The target is methylated-DNA--protein-cysteine methyltransferase from an Actinomycetes bacterium.

Target sequence: MAKALIDTPIGALTVIANDVGVCRVWFGDLNENATGTAVADAHLETALTQLREYFDGERTSFDVTIDRSGRAGFRGEVLDALETVSFGQTTTYGDLAARAGRPKAARAVGSAMATNPIAIIVPCHRVLPTGGGVGQFGGGVPAKEWLLRREGSLD

Starting antibody Fv, numbered sequentially along each chain: VH: EVQLVESGGGLVQPGGSLRLSCAASGFTFSSLGTHWVRQAPGKGLEWIGEIYPNGGLTNVHEKFKDRFTISVDKAKNSAYLQMNSLRAEDTAVYYCTRQEVLYEFAQWLDVWGQGTLVTVSS VL: DIQLTQSPSSLSASVGDRVTITCRASESLDEVSPNILQWYQQKPGKAPKLLIYAEDELESGVPSRFSGSGSGTDFTLTISSLQPEDFATYYCQQNNNRWTFGQGTKLEIK

Structure prediction before any mutation:
């Protein structure tokens, strides 16, 4: 595996890639040293470049190979549906549940998103509650608000 | 083993300022959210706000934004609540508490400090 | 903010009784993360203690006589057979953007 830390306006992000592609984008510094393969290093460098461009305001979509090998069943359908939510758009937990074929499964949507999260690139920040506010977020509400403002989805 | 300990409470005059501290032991302030919650005598719990040490970003309830600021010092493994322009209605026990994360969206307050009393009175 | 209204505000019960405390949200929670409603117990002079997270999951070390249920706007905490140590104040809490608590339910010995 290849690993790097990137500084962003929402704090540090840890980015991890394997020979398949990017497998982790997570908030904070994981304090791990890793040496990857040439293939994993290439996936990592592409992701770092595009994340920097995203945070600099230069990029609105990612062309990054990600590791989808753990996607099966309902969880896989939820994550696939989440990837279709474009820059500047938002959706709800209930809508994702419905789009993944189980409209009453908002709780299971939350559970299904818990494993192998690739934050930002797989755009979990674009999932909002139907009421007011932005809801909760693994990187914290302020980080979610920053991302939404960057994308024009929040004033 | 995991603990939060509040300090810095006491008697203060209306209009005064006070800084509360929350020292963590058994874990390091890094990626987990830290919250401040208060409880006026005989009343319920009231959320004040949160800070995430990664990036130092805060979310403070609109009711308190003008007077209260939350900060963290990673080197001291401590969080702080700065309270300004204190009023009698700010008299309360102030708790710091740790946000636990099981899933990306599954979050609750699992570790609470013992609380520190702030009394705002002439 | 989502307001949480607990019912009743207080009640008296005897050891061995089954007790149900309700929490009503001002907006449906079904379209928010399903893990956003918690229950806490607080004894006099002590900090709150987490009992139930994610509507119905018991925190580690919490006795099985406690259970949570509900959906939409209506949630319940049930104690199946009260014990002497269960006399306390109970709070529900939600964490959609702004973390809010119910006003509390005081459970007293009859």

All structures and binding changes here come from a computational model that assesses predicted interfaces, not from measurements.

## Candidate 1: heavy-chain A106F

The replacement A106F, in heavy-chain CDR-H3, comes out behind the starting sequence in the prediction. The alanine makes no steady contact with the target, and with phenylalanine in its place the model cannot settle on a reliable complex. No lost contact explains this. The flanking heavy-chain F105 and Q107 both engage the target, so a bulky ring between them may disturb the shape of the loop. The starting sequence remains the parent sequence.

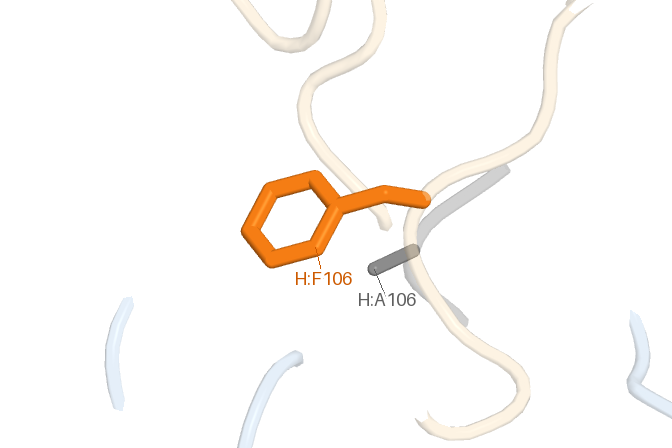
Heavy-chain A106F has no target residue near enough to draw; in these close-ups the old side chain is gray, the new one orange and target residues blue. Dashes in these pictures mark polar contacts in a single prediction; the text goes by what most predictions agree on, which may be fewer bonds.

## Candidate 2: light-chain N96Y

With N96Y in light-chain CDR-L3, the design comes out ahead in the prediction. The asparagine only grazes target P129, G135 and Q136, whereas the tyrosine packs against P129. Aromatic rings often sit well against proline, which may be useful here.

Other contacts shift too. Light-chain E31 gains hydrogen bonds to target T130, including its backbone, while light-chain E55 loses its salt bridge with target R107. The gain could therefore reflect how the whole light chain settles as much as the ring itself. N96Y enters the parent sequence.

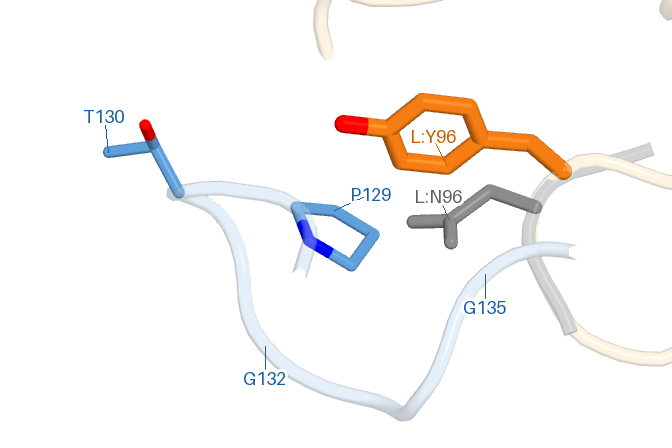
Light-chain N96Y beside target P129, T130, G132 and G135.

## Candidate 3: light-chain Y96F

Light-chain Y96F finishes level with the parent sequence in the prediction. Phenylalanine lies against target P129 just as tyrosine does, suggesting that the tyrosine hydroxyl adds little. Elsewhere, heavy-chain Y103 picks up contact with target A114, without a clear net benefit. The parent sequence keeps Y96.

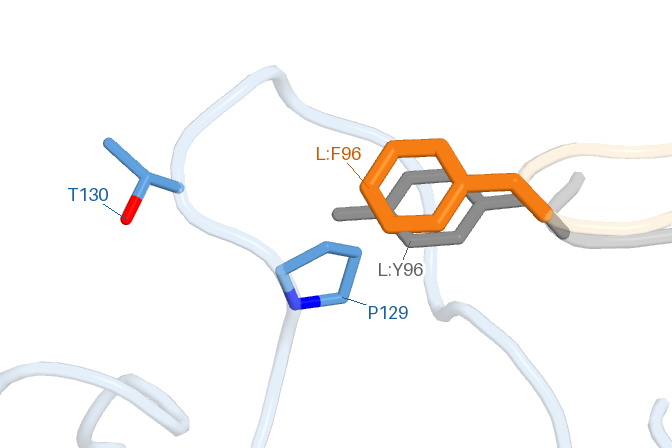
Light-chain Y96F with target P129 and T130.

## Candidate 4: heavy-chain G55Y

The prediction puts G55Y, in heavy-chain CDR-H2, far behind the parent sequence. The glycine lightly brushes I10 and G11 in a target loop, and the tyrosine version has no dependable bound arrangement. A glycine this close to the target may leave too little space for a large ring. Glycine also allows backbone turns that most residues find costly. The replacement is dropped.

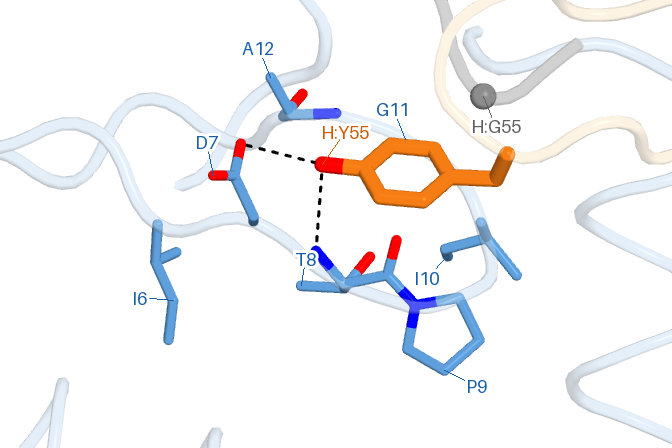
Heavy-chain G55Y next to the target stretch from I6 to A12.

## Candidate 5: heavy-chain E104V

E104V, in heavy-chain CDR-H3, comes out neither ahead nor behind in the prediction. In the parent sequence, the glutamate rests against target A114. Valine reaches target W26, F137 and G138 as well, and its backbone hydrogen-bonds to the backbones of A114 and G138. Heavy-chain Y103 also gains packing with target A114.

A nonpolar side chain seems a natural match for these aromatic surroundings, yet the added contacts bring no predicted advantage. More contacts do not automatically make a better interface. E104 stays for this round.

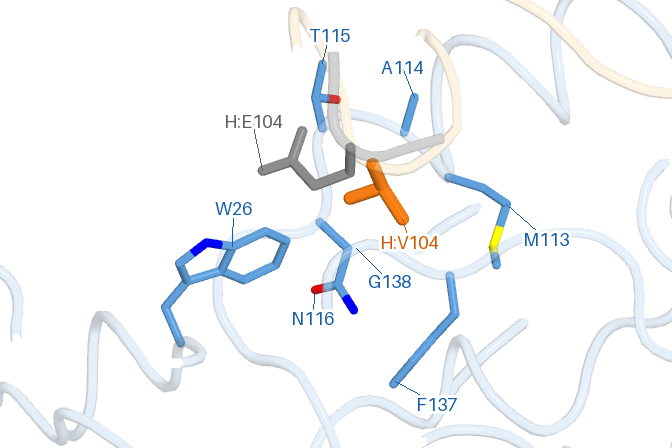
Heavy-chain E104V among target W26, M113, A114, F137 and G138.

## Candidate 6: heavy-chain Y52R and light-chain P34R

Combining heavy-chain Y52R in CDR-H2 with light-chain P34R in CDR-L1 leaves the candidate far behind in the prediction. Heavy-chain Y52 normally lies against target G140 and P142, and light-chain P34 just skims target R107. With both arginines present, the model finds no convincing way to dock the antibody.

Either could be responsible. The first trades a flat ring on a glycine and proline surface for a flexible, charged chain. The second removes a loop-stiffening proline and brings positive charge near a target arginine. Neither is kept.

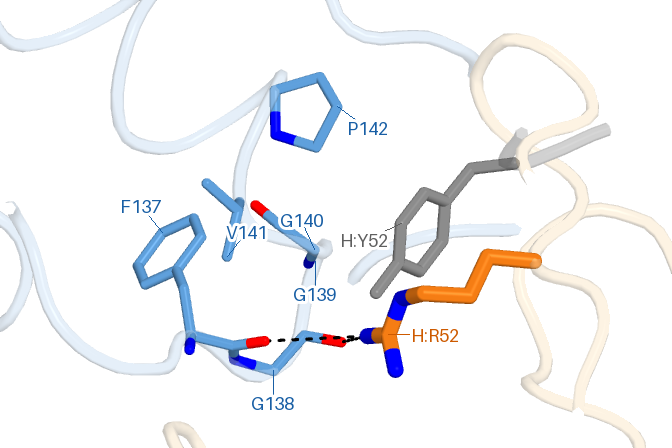
Heavy-chain Y52R beside target residues F137 to P142.

## Candidate 7: heavy-chain G55Y and light-chain E31S

Heavy-chain G55Y paired with light-chain E31S comes out far behind the parent sequence in the prediction. Heavy-chain G55 has only its light touch on target I10 and G11. Light-chain E31, in CDR-L1, is much more involved: it packs against target Y93, P129 and T130, and hydrogen-bonds to the G94 backbone and to T130, including that residue's backbone.

The modelled complex becomes unreliable with the pair. Serine is probably too short to reproduce the glutamate's network, but G55Y already causes a similar setback alone, so the cost of E31S cannot be read from this result. Both are discarded.

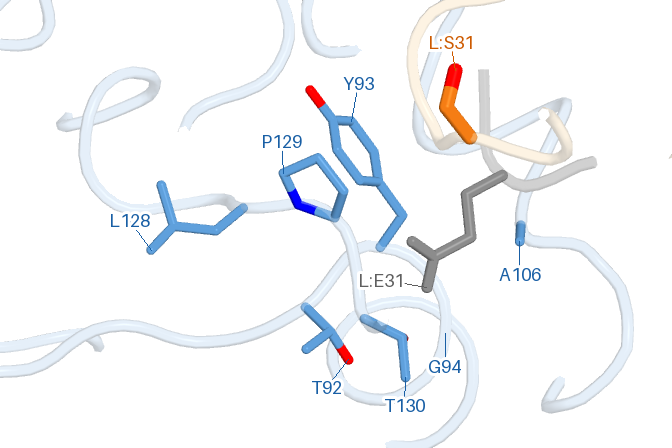
Light-chain E31S, laid onto the parent sequence's pose, near target Y93, G94, P129 and T130.

## Candidate 8: heavy-chain L57F and light-chain S33T

A candidate carrying heavy-chain L57F and light-chain S33T falls far behind in the prediction. The CDR-H2 leucine fits against target I10, P142 and A143, while the CDR-L1 serine hydrogen-bonds to target R107. After the replacements, no trustworthy pose emerges.

Both preserve the general chemistry while changing shape. Phenylalanine may fit the leucine's nonpolar patch poorly, or threonine's extra methyl group may misalign the hydroxyl. Their effects cannot be separated, and the parent sequence is unchanged.

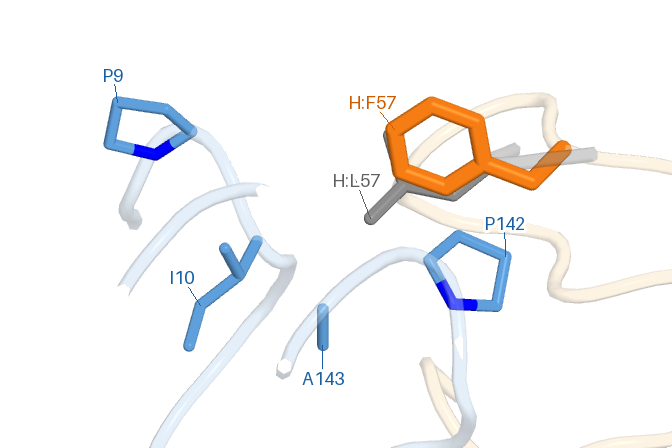
Heavy-chain L57F against target P9, I10, P142 and A143.

## Candidate 9: heavy-chain G55K

Heavy-chain G55K lands far behind the parent sequence in the prediction. Where glycine sits just within reach of target I10 and G11, lysine leaves the model without a credible complex. Lysine and tyrosine differ greatly in chemistry but are both much larger than glycine, which points toward limited room at this position. The lysine is not carried forward.

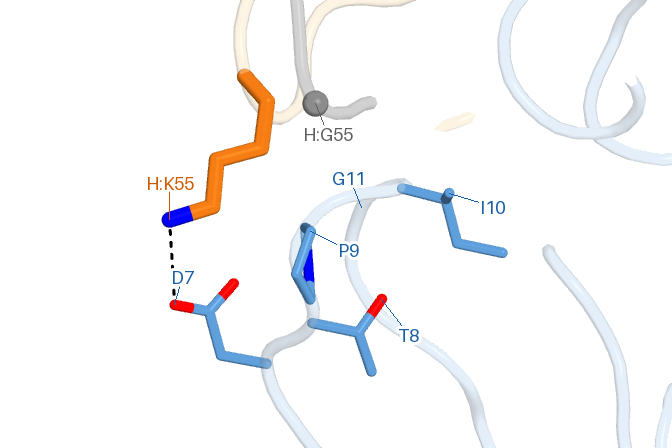
Heavy-chain G55K alongside target D7, T8, P9, I10 and G11.

## Candidate 10: heavy-chain Y103G and E104M

Together, heavy-chain Y103G and E104M come out ahead in the prediction. Within CDR-H3, Y103 makes only marginal contact with target A114, and the glycine replacing it stays marginal, near target W26, A114 and G138. The larger contact change is next door. E104 packs only against target A114, while M104 nestles among target W26, A114, C124 and F137 and forms backbone hydrogen bonds with the backbones of A114 and G138. Light-chain D30 also gains a salt bridge to target R107.

Methionine is long, flexible and nonpolar, and it reaches target C124, which valine does not. Removing the neighbouring ring may also help the loop settle. Since neither replacement is tested alone, the credit belongs to the pair, and both join the parent sequence.

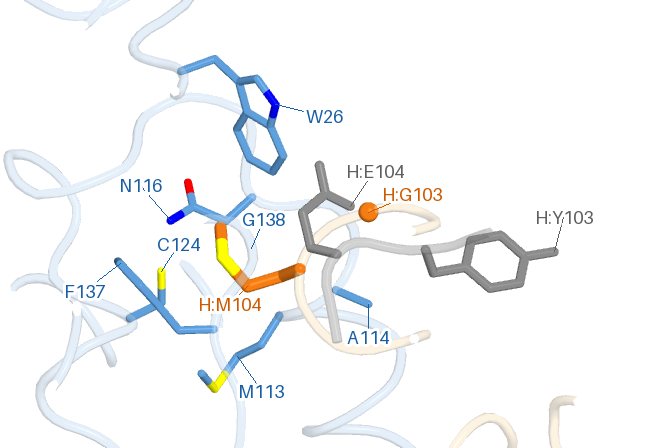
Heavy-chain E104M and Y103G with target W26, M113, A114, C124, F137 and G138.

## Candidate 11: heavy-chain G55S

The replacement G55S in the heavy chain comes out ahead of the updated parent sequence in the prediction. Glycine makes only glancing contact with target P9, I10 and G11, while serine packs against I10. A small, uncharged side chain seems to fill a gap that cannot take tyrosine or lysine. The result also argues against a strict need for glycine's backbone freedom. S55 is carried forward.

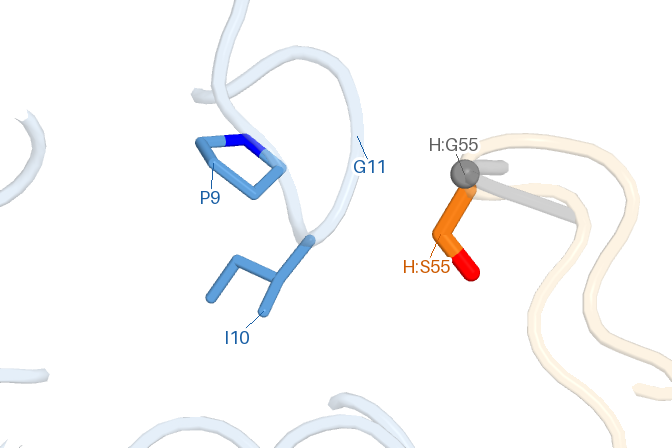
Heavy-chain G55S beside target P9, I10 and G11.

## Candidate 12: light-chain Y96N

Restoring the original asparagine with light-chain Y96N gives about the same predicted result as the parent sequence. Packing against target P129 gives way to faint contacts with P129, G135 and Q136. Light-chain E31 also loses its packing against target Y93 and its hydrogen bond to the T130 backbone.

These losses do not explain the even outcome. The tyrosine that helped earlier may matter less now that the heavy chain has changed, a reminder that a replacement's value can depend on its background. With no gain from reverting, Y96 stays.

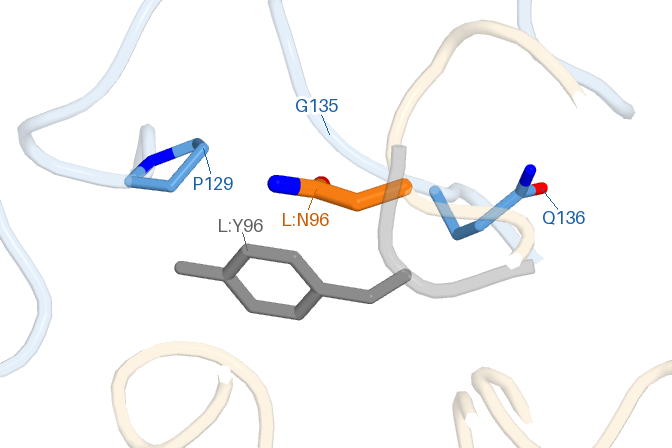
Light-chain Y96N near target P129, G135 and Q136.

## Candidate 13: light-chain N35F

In the prediction, light-chain N35F runs even with the parent sequence. This CDR-L1 asparagine has no lasting contact with the target, whereas phenylalanine reaches S111 and A114 on a target helix. There appears to be room for a ring, but lying against these small side chains may bury too little surface to matter. The parent sequence retains N35.

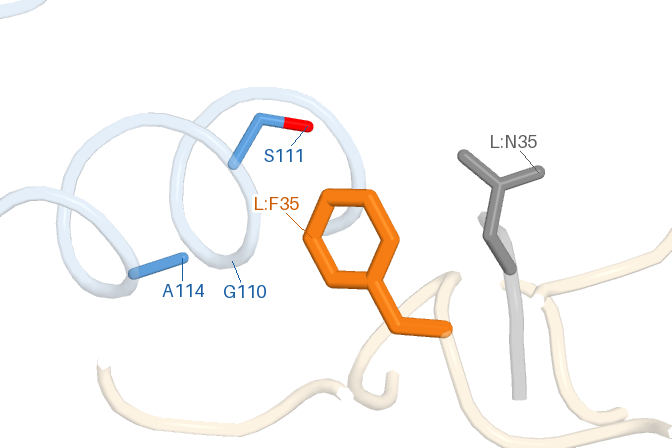
Light-chain N35F facing target G110, S111 and A114.

## Candidate 14: heavy-chain S55R and F105I

With heavy-chain S55R and F105I, the design comes out far behind in the prediction. S55 packs against target I10, and F105 in CDR-H3 spreads across target Y93, G110, M113, A114 and Q136. The model cannot place the altered antibody with confidence.

Isoleucine lacks the broad face of phenylalanine and may cover that site less well. However, arginine puts another large side chain at position 55, which could account for the setback by itself. Neither replacement is adopted.

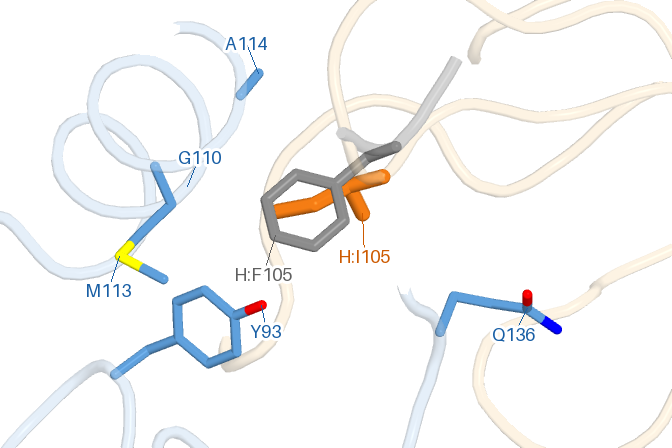
Heavy-chain F105I among target Y93, G110, M113, A114 and Q136.

## Candidate 15: heavy-chain L57I

Heavy-chain L57I trails far behind the parent sequence in the prediction. Leucine rests on target I10 and P142, but its isomer yields no reliable docking. The two are alike in size and hydrophobicity, so shape is the likely issue: isoleucine branches closer to the backbone, which may crowd the loop or miss the patch. That would also fit the earlier candidate containing L57F, although it carried a second replacement. L57 is retained.

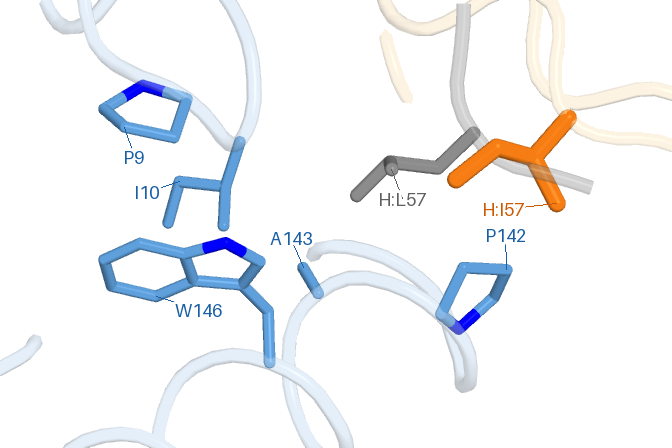
Heavy-chain L57I with target P9, I10, P142, A143 and W146.

## Candidate 16: heavy-chain S55D

The prediction places heavy-chain S55D far behind the parent sequence. Serine's contact with target I10 gives way to a complex the model cannot resolve with confidence. Aspartate is only modestly larger, but its charge is probably costly to bury against a nonpolar side chain. Taken together, the variants suggest that position 55 needs a residue both small and uncharged. S55 stays.

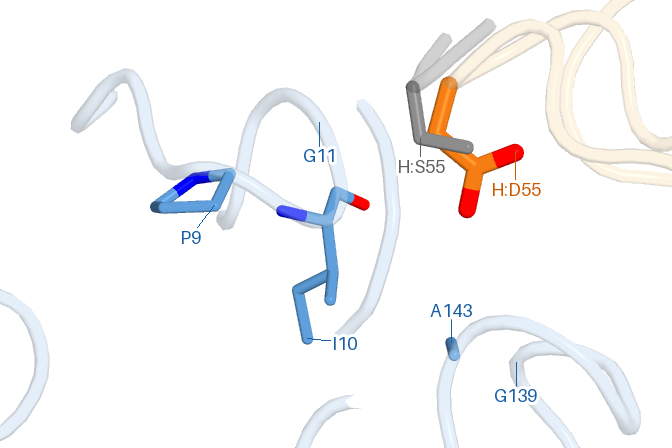
Heavy-chain S55D near target P9, I10, G11, G139 and A143.

## What the predictions favor

The best design overall is candidate 11, carrying heavy-chain G55S, Y103G and E104M and light-chain N96Y. It comes out far ahead of the starting sequence in the prediction, with moderate confidence in its modelled interface.

Final sequence: VH: EVQLVESGGGLVQPGGSLRLSCAASGFTFSSLGTHWVRQAPGKGLEWIGEIYPNSGLTNVHEKFKDRFTISVDKAKNSAYLQMNSLRAEDTAVYYCTRQEVLGMFAQWLDVWGQGTLVTVSS VL: DIQLTQSPSSLSASVGDRVTITCRASESLDEVSPNILQWYQQKPGKAPKLLIYAEDELESGVPSRFSGSGSGTDFTLTISSLQPEDFATYYCQQNYNRWTFGQGTKLEIK

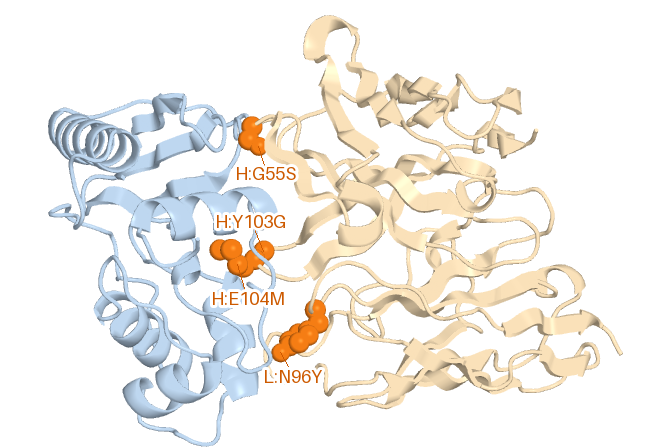
The whole final complex, with the target in pale blue, the antibody in pale orange and side chains that differ from the start as orange spheres.

In heavy-chain CDR-H3, the predictions favor a flexible, nonpolar M104, paired with G103, reaching target W26, A114, C124 and F137. Beside it, the aromatic F105 covers the target surface around Y93 and M113. Backbone hydrogen bonds from M104, and a hydrogen bond from Q107 to the target F137 backbone, complete this part of the interface.

In heavy-chain CDR-H2, they favor precise fit: a small, neutral serine at 55 against target I10, and leucine at 57 across target I10 and P142. Heavy-chain Y52 covers target G140 and P142, and N54 hydrogen-bonds to the target A12 backbone, though neither is tested alone.

The modelled light chain supplies acidic partners, D30 for target R107 and E31 for target T130. A ring at light-chain 96 suits target P129 but appears dispensable once the heavy chain has improved.

The predictions argue against large or charged residues at heavy-chain 55, isoleucine at heavy-chain 57 and a bulky ring at heavy-chain 106. Arginines at heavy-chain 52 and light-chain 34 fare badly as a pair. Adding contacts alone, as with heavy-chain E104V or light-chain N35F, is not enough to improve predicted binding.